# Fitting an antibody to coenzyme PQQ synthesis protein D

How can antibody loops cover a patch of greasy side chains, charged groups and exposed backbone? Burying nonpolar surface is favorable, but any polar group stripped of water needs a new partner. That is the problem posed by coenzyme PQQ synthesis protein D from Eubacteriales, whose site spans helices, strands and loops. Every structure and binding outcome here is a computer prediction, not a measurement.

Target sequence, possibly a single domain: MKLKKEFVLRRLADCNVVLYIGEGAANLNGMTTLNETGRFLWEQLQTEKTVDQLVSALREEYEVDEETAYQHVQAFTNKLKEEGYLE

Starting antibody Fv: VH: QVQLVQSGAEVKKPGSSVKVSCKASGGSFDPDNVSWVRQAPGQGLEWMGGILRSLGTINYAQKFQGRVTITADESTSTAYMELSSLRSEDTAVYYCARIGLGDTNPFGFQWFIMDIWGQGTTVTVSS VL: QSALTQPASVSASPGQSITISCTGTSSDVGLLRDVSWYQQHPGKAPKLLIFDTSKRPSGVSHRFSGSKSGNTASLTISGLQAEDEADYYCASLDYGFQWVFGTGTKVTVL

Structure prediction before any mutation:
């Protein structure tokens, strides 16, 4: 799985904001923000990744057990899929 | 159990200004994360503007641009909204609301919400 | 700033379920992403009911549920009770960093 190129992440003050730079950007409803683990996973998905690769990356960066990491990654990637962020 | 307490009702003449305050009771409140919303009699909710510290911005609805000023005093934990050049159409209840983040339970996403509201301040503009 | 479109009113008898729609201004992406719902009783401040489309804050009855499909969000009230008679607003924060409220829906319990 990999993020669409039209969605870019920008740091604004204390917040990580997903911006849409495609056609019709000015009229989109709803703005997405990410916490630090969301930012990390977003950056990983700039290139093609599997769920297992994301879990491994998350566990290398953070102190988290495998079950918890898997649950978080699954929930995050399912949300990305539902919201139309993935290629 | 944080509550937002607003200043009392006001009666104003057309052409004057009103300044409404908003501060916490029973806890702390970041006045740099506040939204101001009004409701005219029998009408819906209308966003006026807000300070969103997480994005480093102060934003005003186009309708109020040039007449509204939203400020925060961190030393007193108080937010303010001032509306100038009042007209009879500005008769409304004015609410402050804390801009919070929704439950970010480990999924990496955060959402801006208006989770705690003040009691409202009635402003009546009459000649 | 464009309002989100809601029906003006919905009514039903106690114990029934109702659904309130909230339709946004769509883009080529066609998604409504950041939706919250607010309940307002007469003379009272609004109260947050739903955020992130479907999540309930602590203390909100499980009778309130939310969903979305495409550019439309929905609030469902199951087991309708007299105290559910109120005005209901959807809202989102748009990419212009401005809050957009729905037009509001008056719920009447018959």
């Amino acid at each position: 799985m990999k993020l669409k190129k039209e969605f870019v992440l920008r740091r604004l003050a204390d917040c990580n904001v997903v911006l849409y730079i495609g056609e019709g950007a000015a009229n989109l409803n709803g703005m997405t923000t990410l916490n630090e683990t969301g930012r990390f996973l977003w950056e990983q998905l700039q290139t093609e990744k599997t769920v297992d690769q994301l879990v491994s990356a998350l566990r290398e960066e953070y102190e988290v057990d495998e079950e918890t990491a898997y649950q978080h990654v699954q929930a995050f990637t399912n949300k990305l899929k539902e919201e139309g962020y993935l290629e | 159990q944080v509550q937002l307490v607003q200043s009392g009702a006001e009666v104003k003449k057309p052409g004057s200004s009103v300044k409404v305050s908003c501060k916490a009771s029973g806890g702390s409140f970041d006045p740099d994360n506040v939204s101001w919303v009004r409701q005219a009699p029998g009408q819906g909710l209308e966003w006026m503007g807000g300070i969103l510290r997480s994005l480093g911005t102060i934003n005003y609805a186009q309708k109020f641009q040039g007449r509204v000023t939203i400020t925060a005093d961190e030393s007193t934990s108080t937010a303010y909204m001032e509306l100038s050049s009042l007209r009879s159409e500005d008769t409304a209840v004015y609410y402050c609301a804390r801009i919070g983040l929704g439950d970010t339970n480990p999924f990496g996403f955060q959402w801006f919400i208006m989770d705690i509201w003040g009691q409202g301040t009635t402003v009546t503009v009459s000649s | 700033q464009s309002a989100l479109t809601q029906p003006a009113s919905v009514s039903a008898s106690p114990g029934q379920s109702i659904t309130i729609s909230c339709t946004g201004t769509s883009s080529d992406v066609g998604l409504l992403r950041d939706v919250s719902w607010y309940q307002q009783h007469p003379g009272k401040a609004p109260k947050l009911l739903i955020f992130d489309t479907s999540k309930r804050p602590s203390g909100v009855s499980h009778r309130f549920s939310g969903s979305k499909s495409g550019n439309t969000a929905s609030l469902t009230i199951s087991g309708l009770q007299a105290e559910d008679e109120a005005d209901y607003y959807c809202a989102s924060l748009d990419y212009g960093f401005q809050w957009v409220f729905g037009t509001g829906t008056k719920v009447t319990v018959l």

Binder residues are marked HC (heavy chain) or LC (light chain), and unmarked residues belong to the target. Numbering is sequential along each chain, not by an antibody scheme. Each trial modifies the incumbent, the best design so far, and is compared with it.

## Trial 1

Together, LC L31N and LC D34H are predicted to diminish binding sharply. In CDR-L1, LC N31 gives up the leucine's packing on E83, while LC H34 settles against G30. Nearby, LC T25 loses its hydrogen bond to N29 and LC R33 its packing on Y85, suggesting a disturbed loop. The starting design stays.

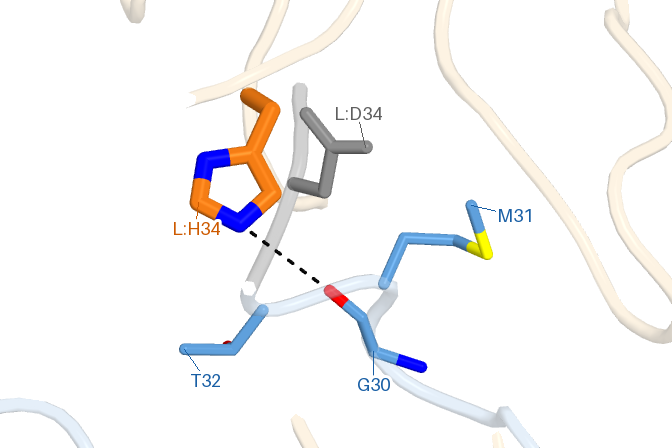
LC D34H beside G30, M31 and T32, with the old side chain gray, the new one orange and target residues blue. Dashes in these pictures mark polar contacts in a single prediction; the text counts only contacts that most of the models share.

## Trial 2

HC G108N, HC F109Y and HC F112Y are predicted to diminish binding greatly, and the model cannot place the antibody reliably. In the incumbent's CDR-H3, HC G108 bonds backbone to backbone with N35, HC F109 lies against T32, L34, F76 and K79, and HC F112 meets C15 and T33. Added polar groups may suit these close quarters poorly.

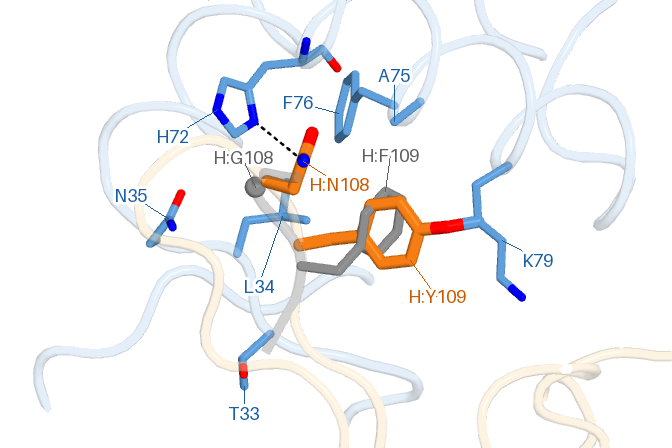
HC F109Y and HC G108N with L34, N35, F76 and K79.

## Trial 3

The swaps HC F107P, HC Q110E and LC R33K are predicted to boost binding, and all enter the incumbent. HC P107 rests on H72 where phenylalanine met A75, and HC P106 now reaches A75 and K79. Proline's rigidity may help seat the loop on this helix. HC E110 keeps the backbone bonds to T33, while LC K33 keeps its bonds to N29 and E83 but loses the one to Y85. No swap can be credited alone.

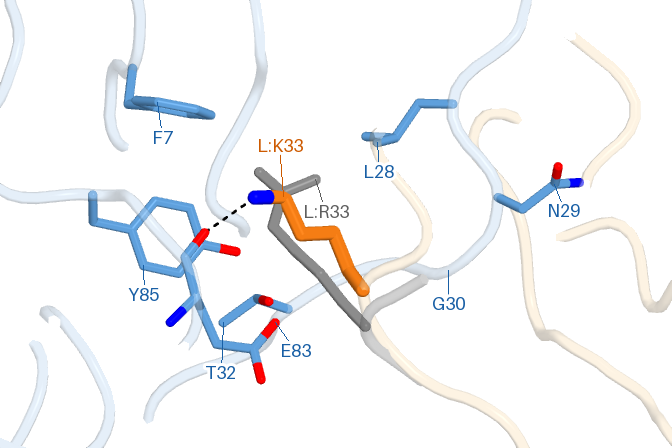
LC R33K among N29, G30, E83 and Y85.

## Trial 4

Pairing HC E110V with LC L93S is predicted to diminish binding heavily. HC V110 loses a hydrogen bond to T33 and the packing on L34. In CDR-L3, LC S93 retains neither the leucine's packing on M31 nor its backbone bond there. The antibody shifts, perhaps because both chains lose footing on the same stretch of target.

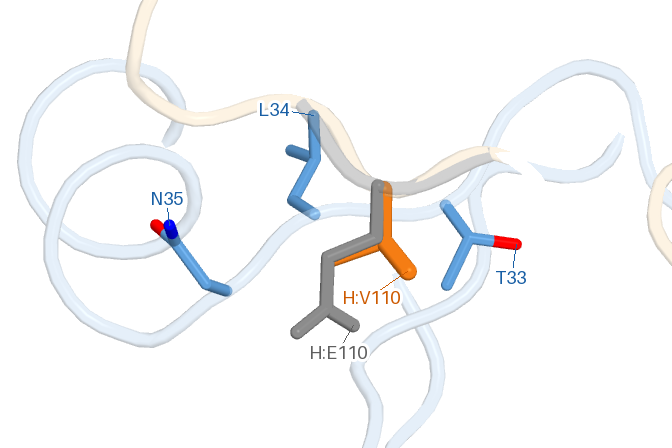
HC E110V next to T33, L34 and N35.

## Trial 5

With HC P107G and LC F97L, the model predicts diminished binding. Flexible HC G107 only grazes the helix, and HC P106 moves from A75 and K79 to H72. LC L97 still meets M31 but misses L12 and V17, which the phenylalanine reached. Less nonpolar coverage is a plausible cause.

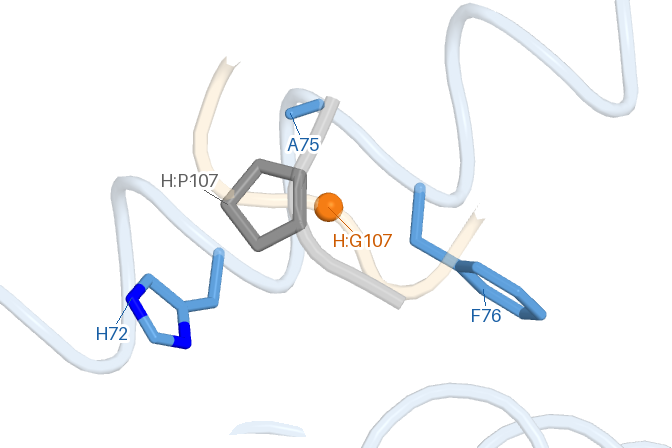
HC P107G near H72, A75 and F76.

## Trial 6

HC P107R plus LC S92G is predicted to diminish binding severely. HC R107 covers both H72 and A75, and the serine at LC 92 had little contact to lose. However, LC L32 leaves N29 and LC K33 leaves G30, so the cost may lie in a rearranged CDR-L1, despite new contacts there.

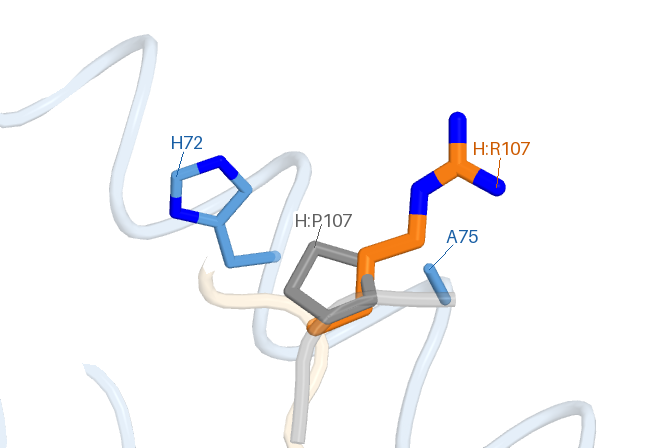
HC P107R alongside H72 and A75.

## Trial 7

Combining LC L93Y and LC D94N is predicted to diminish binding by a wide margin. LC Y93 still packs on M31 but loses the backbone bond, and LC N94 drops the aspartate's bond to the G30 backbone. Side-chain packing apparently cannot replace hydrogen bonds along this loop.

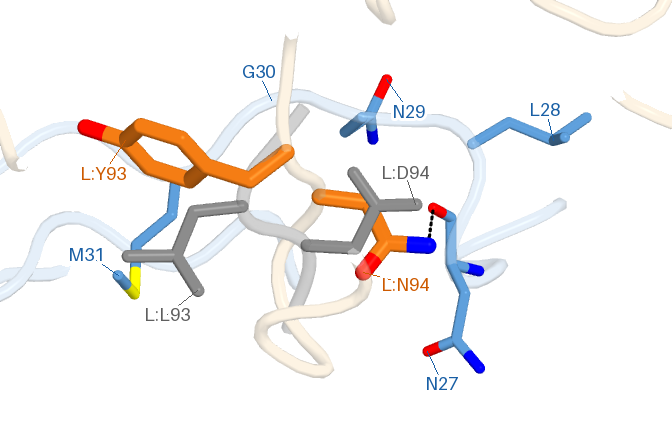
LC D94N and LC L93Y facing N29, G30 and M31.

## Trial 8

LC L32Y and LC Y95V are predicted to diminish binding substantially. LC Y32 keeps N29 and adds G30. LC V95 makes only glancing contact, where tyrosine lay against L19, L28 and M31. That lost coverage may matter, but the contacts do not establish which swap is responsible.

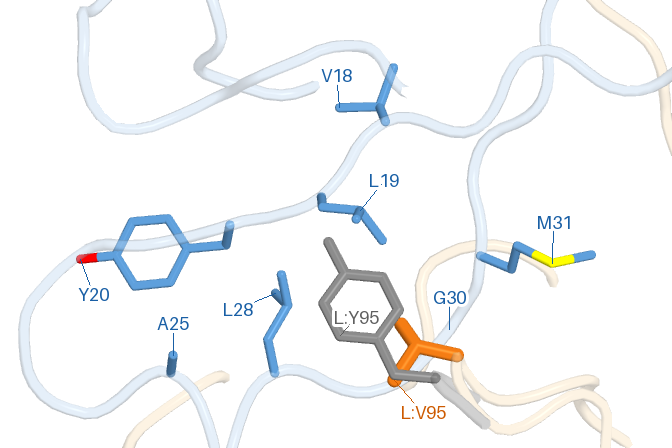
LC Y95V with L19, L28 and M31.

## Trial 9

For HC P107R, HC E110Q and LC Y95S, the prediction is greatly diminished binding. Both heavy-chain positions keep their contacts. The visible loss is at LC S95, which abandons L19, L28 and M31. A small polar side chain probably suits that greasy patch poorly, though losing the proline could also contribute.

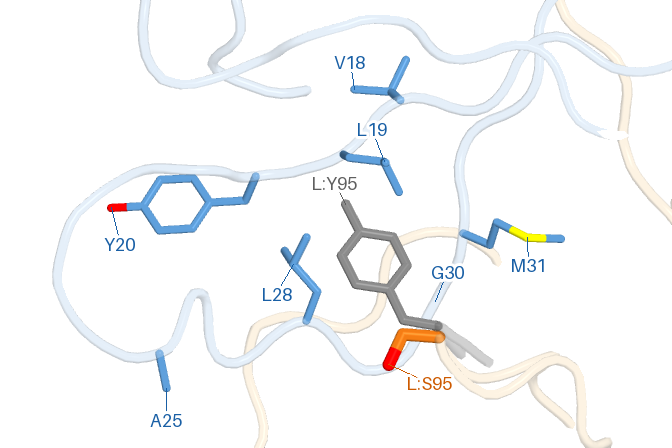
LC Y95S near L19, L28 and M31.

## Trial 10

HC F109Y with LC L32F is predicted to diminish binding steeply, leaving no trustworthy arrangement of the complex. The original residues sat against the L34 and F76 patch and against N29, respectively. HC F109Y also appeared in trial 2, so a buried hydroxyl without a partner is a reasonable suspect, although the swap is never tested alone.

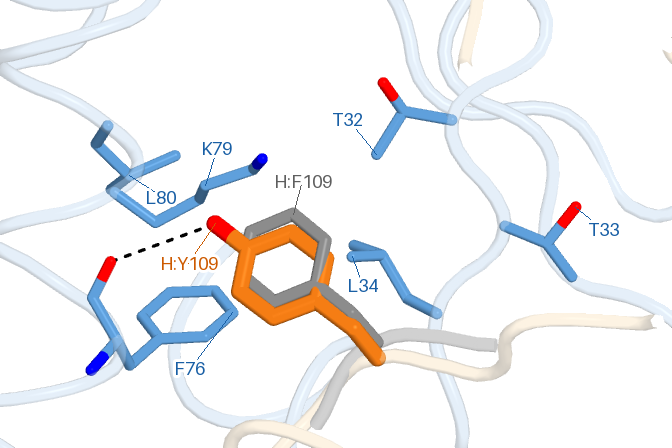
HC F109Y among T32, L34, F76, K79 and L80.

## Trial 11

The trio LC D34R, LC L93E and LC Y95E is predicted to diminish binding drastically. LC R34 gains a bond to the M31 backbone, but both glutamates forfeit their predecessors' packing, and the antibody repositions. Carboxylates are costly to dehydrate, which likely makes them poor partners for leucine and methionine.

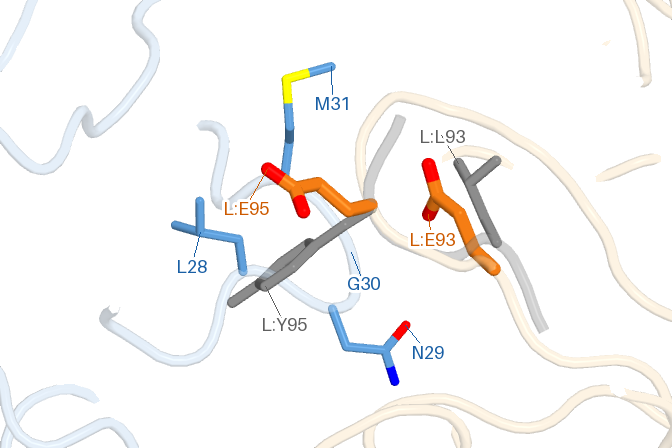
LC Y95E and LC L93E near L28, N29, G30 and M31, with the old binder overlaid on the new pose.

## Trial 12

HC S54K and LC Y95V are predicted to boost binding, and both are carried forward. In CDR-H2, HC K54 keeps the backbone bond to D14 and adds packing on D14 and C15. Its positive charge may suit that aspartate, though no salt bridge appears. LC V95 lets go of L28 and M31 but, unlike in trial 8, holds L19. An aromatic ring thus seems dispensable here.

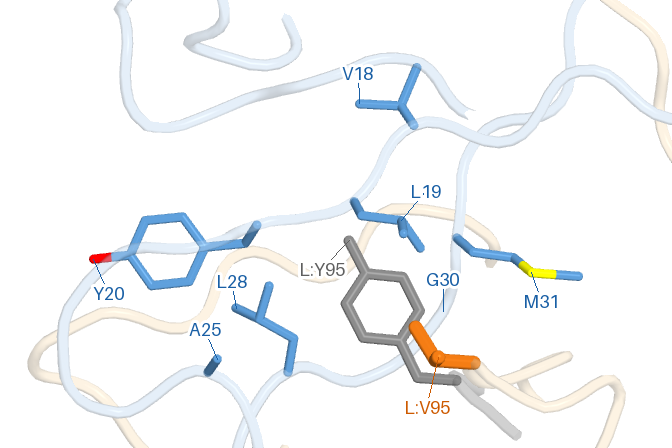
LC Y95V beside L19, Y20, L28 and M31.

## Trial 13

Introducing HC P107N and LC D34I is predicted to diminish binding. HC N107 trades H72 for A75, and HC P106 loses K79. LC I34 makes little contact, much like the aspartate, yet LC T25 and LC K33 lose their bonds to N29. The damage may therefore come through neighboring residues.

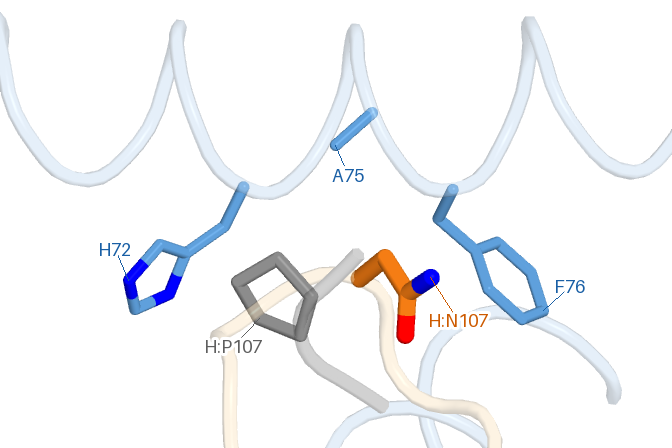
HC P107N by H72, A75 and F76.

## Trial 14

HC F109G and LC D34Q are predicted to diminish binding dramatically. Glycine vacates the space among T32, L34, F76 and K79, while LC Q34 merely brushes T32. The antibody moves, and HC P106 and HC W111 both leave K79. This fits the idea that the phenyl ring anchors CDR-H3.

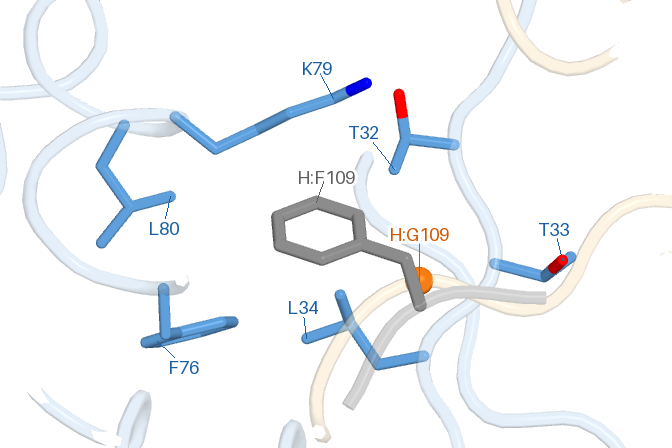
HC F109G with T32, L34, F76 and K79.

## Trial 15

The pair HC P106S and LC L31N is predicted to boost binding and joins the incumbent. HC S106 surrenders packing on A75 and K79, but HC P107 takes over A75. Where leucine had become loosely engaged, LC N31 packs on L28 and N29 and bonds to the N29 backbone. LC L32 gains a backbone bond there too, plausibly tightening the fit. The same asparagine found no steady partner in trial 1, so context seems to matter.

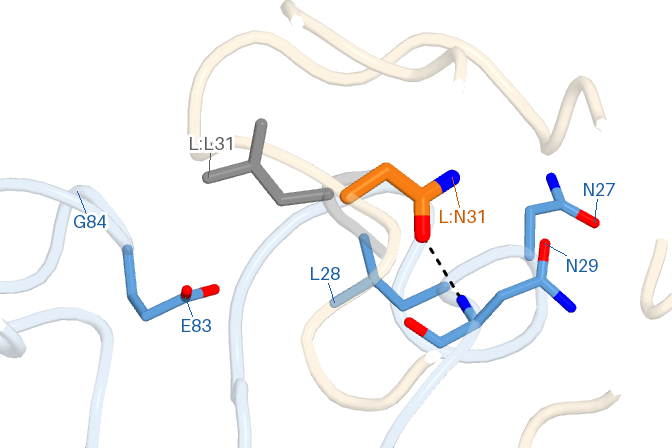
LC L31N with N27, L28, N29 and E83.

## Trial 16

LC D94T with LC F97K is predicted to diminish binding strongly, so neither is kept. LC T94 loses the aspartate's hydrogen bonds to N29 and the G30 backbone. LC K97 loses the ring's packing on C15 and M31. Each replacement seems mismatched to its surroundings, one too short of polar reach and the other charged.

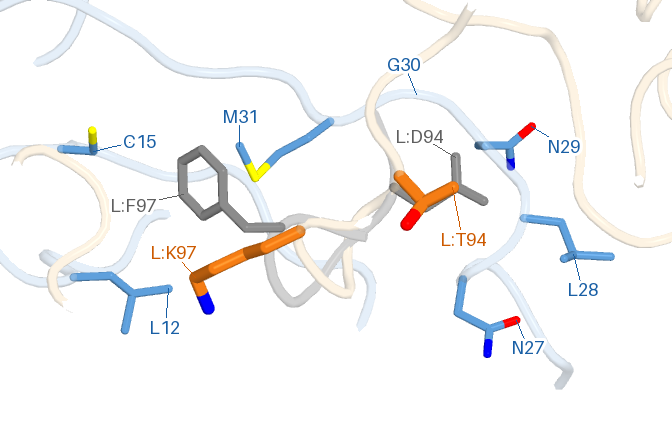
LC D94T and LC F97K near C15, N29, G30 and M31.

## What the target wants

The best design comes from trial 15 and is predicted to bind far better than the start, with a confidently modelled interface. It carries HC S54K, HC P106S, HC F107P, HC Q110E, LC L31N, LC R33K and LC Y95V.

Final sequence: VH: QVQLVQSGAEVKKPGSSVKVSCKASGGSFDPDNVSWVRQAPGQGLEWMGGILRKLGTINYAQKFQGRVTITADESTSTAYMELSSLRSEDTAVYYCARIGLGDTNSPGFEWFIMDIWGQGTTVTVSS VL: QSALTQPASVSASPGQSITISCTGTSSDVGNLKDVSWYQQHPGKAPKLLIFDTSKRPSGVSHRFSGSKSGNTASLTISGLQAEDEADYYCASLDVGFQWVFGTGTKVTVL

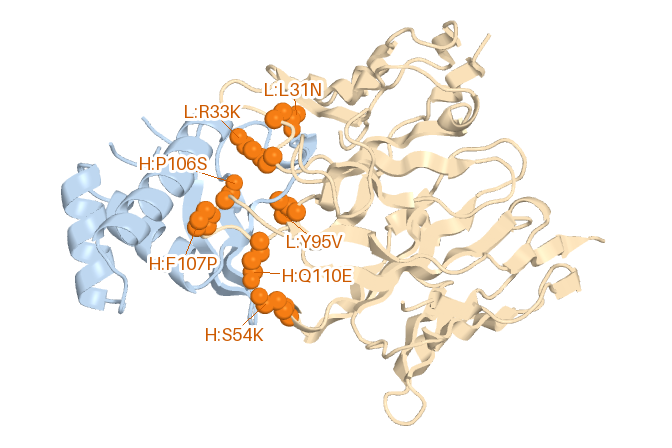
The final complex, with the target pale blue, the binder pale orange and side chains changed from the start as orange spheres.

Because swaps came in groups, these preferences are inferences. On the heavy chain, the predictions favor phenylalanine at HC 109 against L34, F76 and L80, proline at HC 107 against H72 and A75, and lysine at HC 54 beside D14. Glutamate or glutamine at HC 110 preserves the backbone bonds to T33.

On the light chain, they favor hydrogen bonding to N29 and G30, supported by LC N31, the LC L32 and LC K33 backbones, and LC D94. Nonpolar LC L93, LC V95 and LC F97 cover M31, L19 and C15. Salt bridges from LC D52 to K79 and LC K68 to E83 appear in both the starting and final designs, but are untested.

The predictions disfavor designs with tyrosine or glycine at HC 109, aromatics at LC 32, replacements for LC D34 or LC D94, or polar groups at LC 93, 95 and 97. Above all, they favor side chains that cover the greasy patches while preserving the backbone hydrogen bonds from N29 to N35.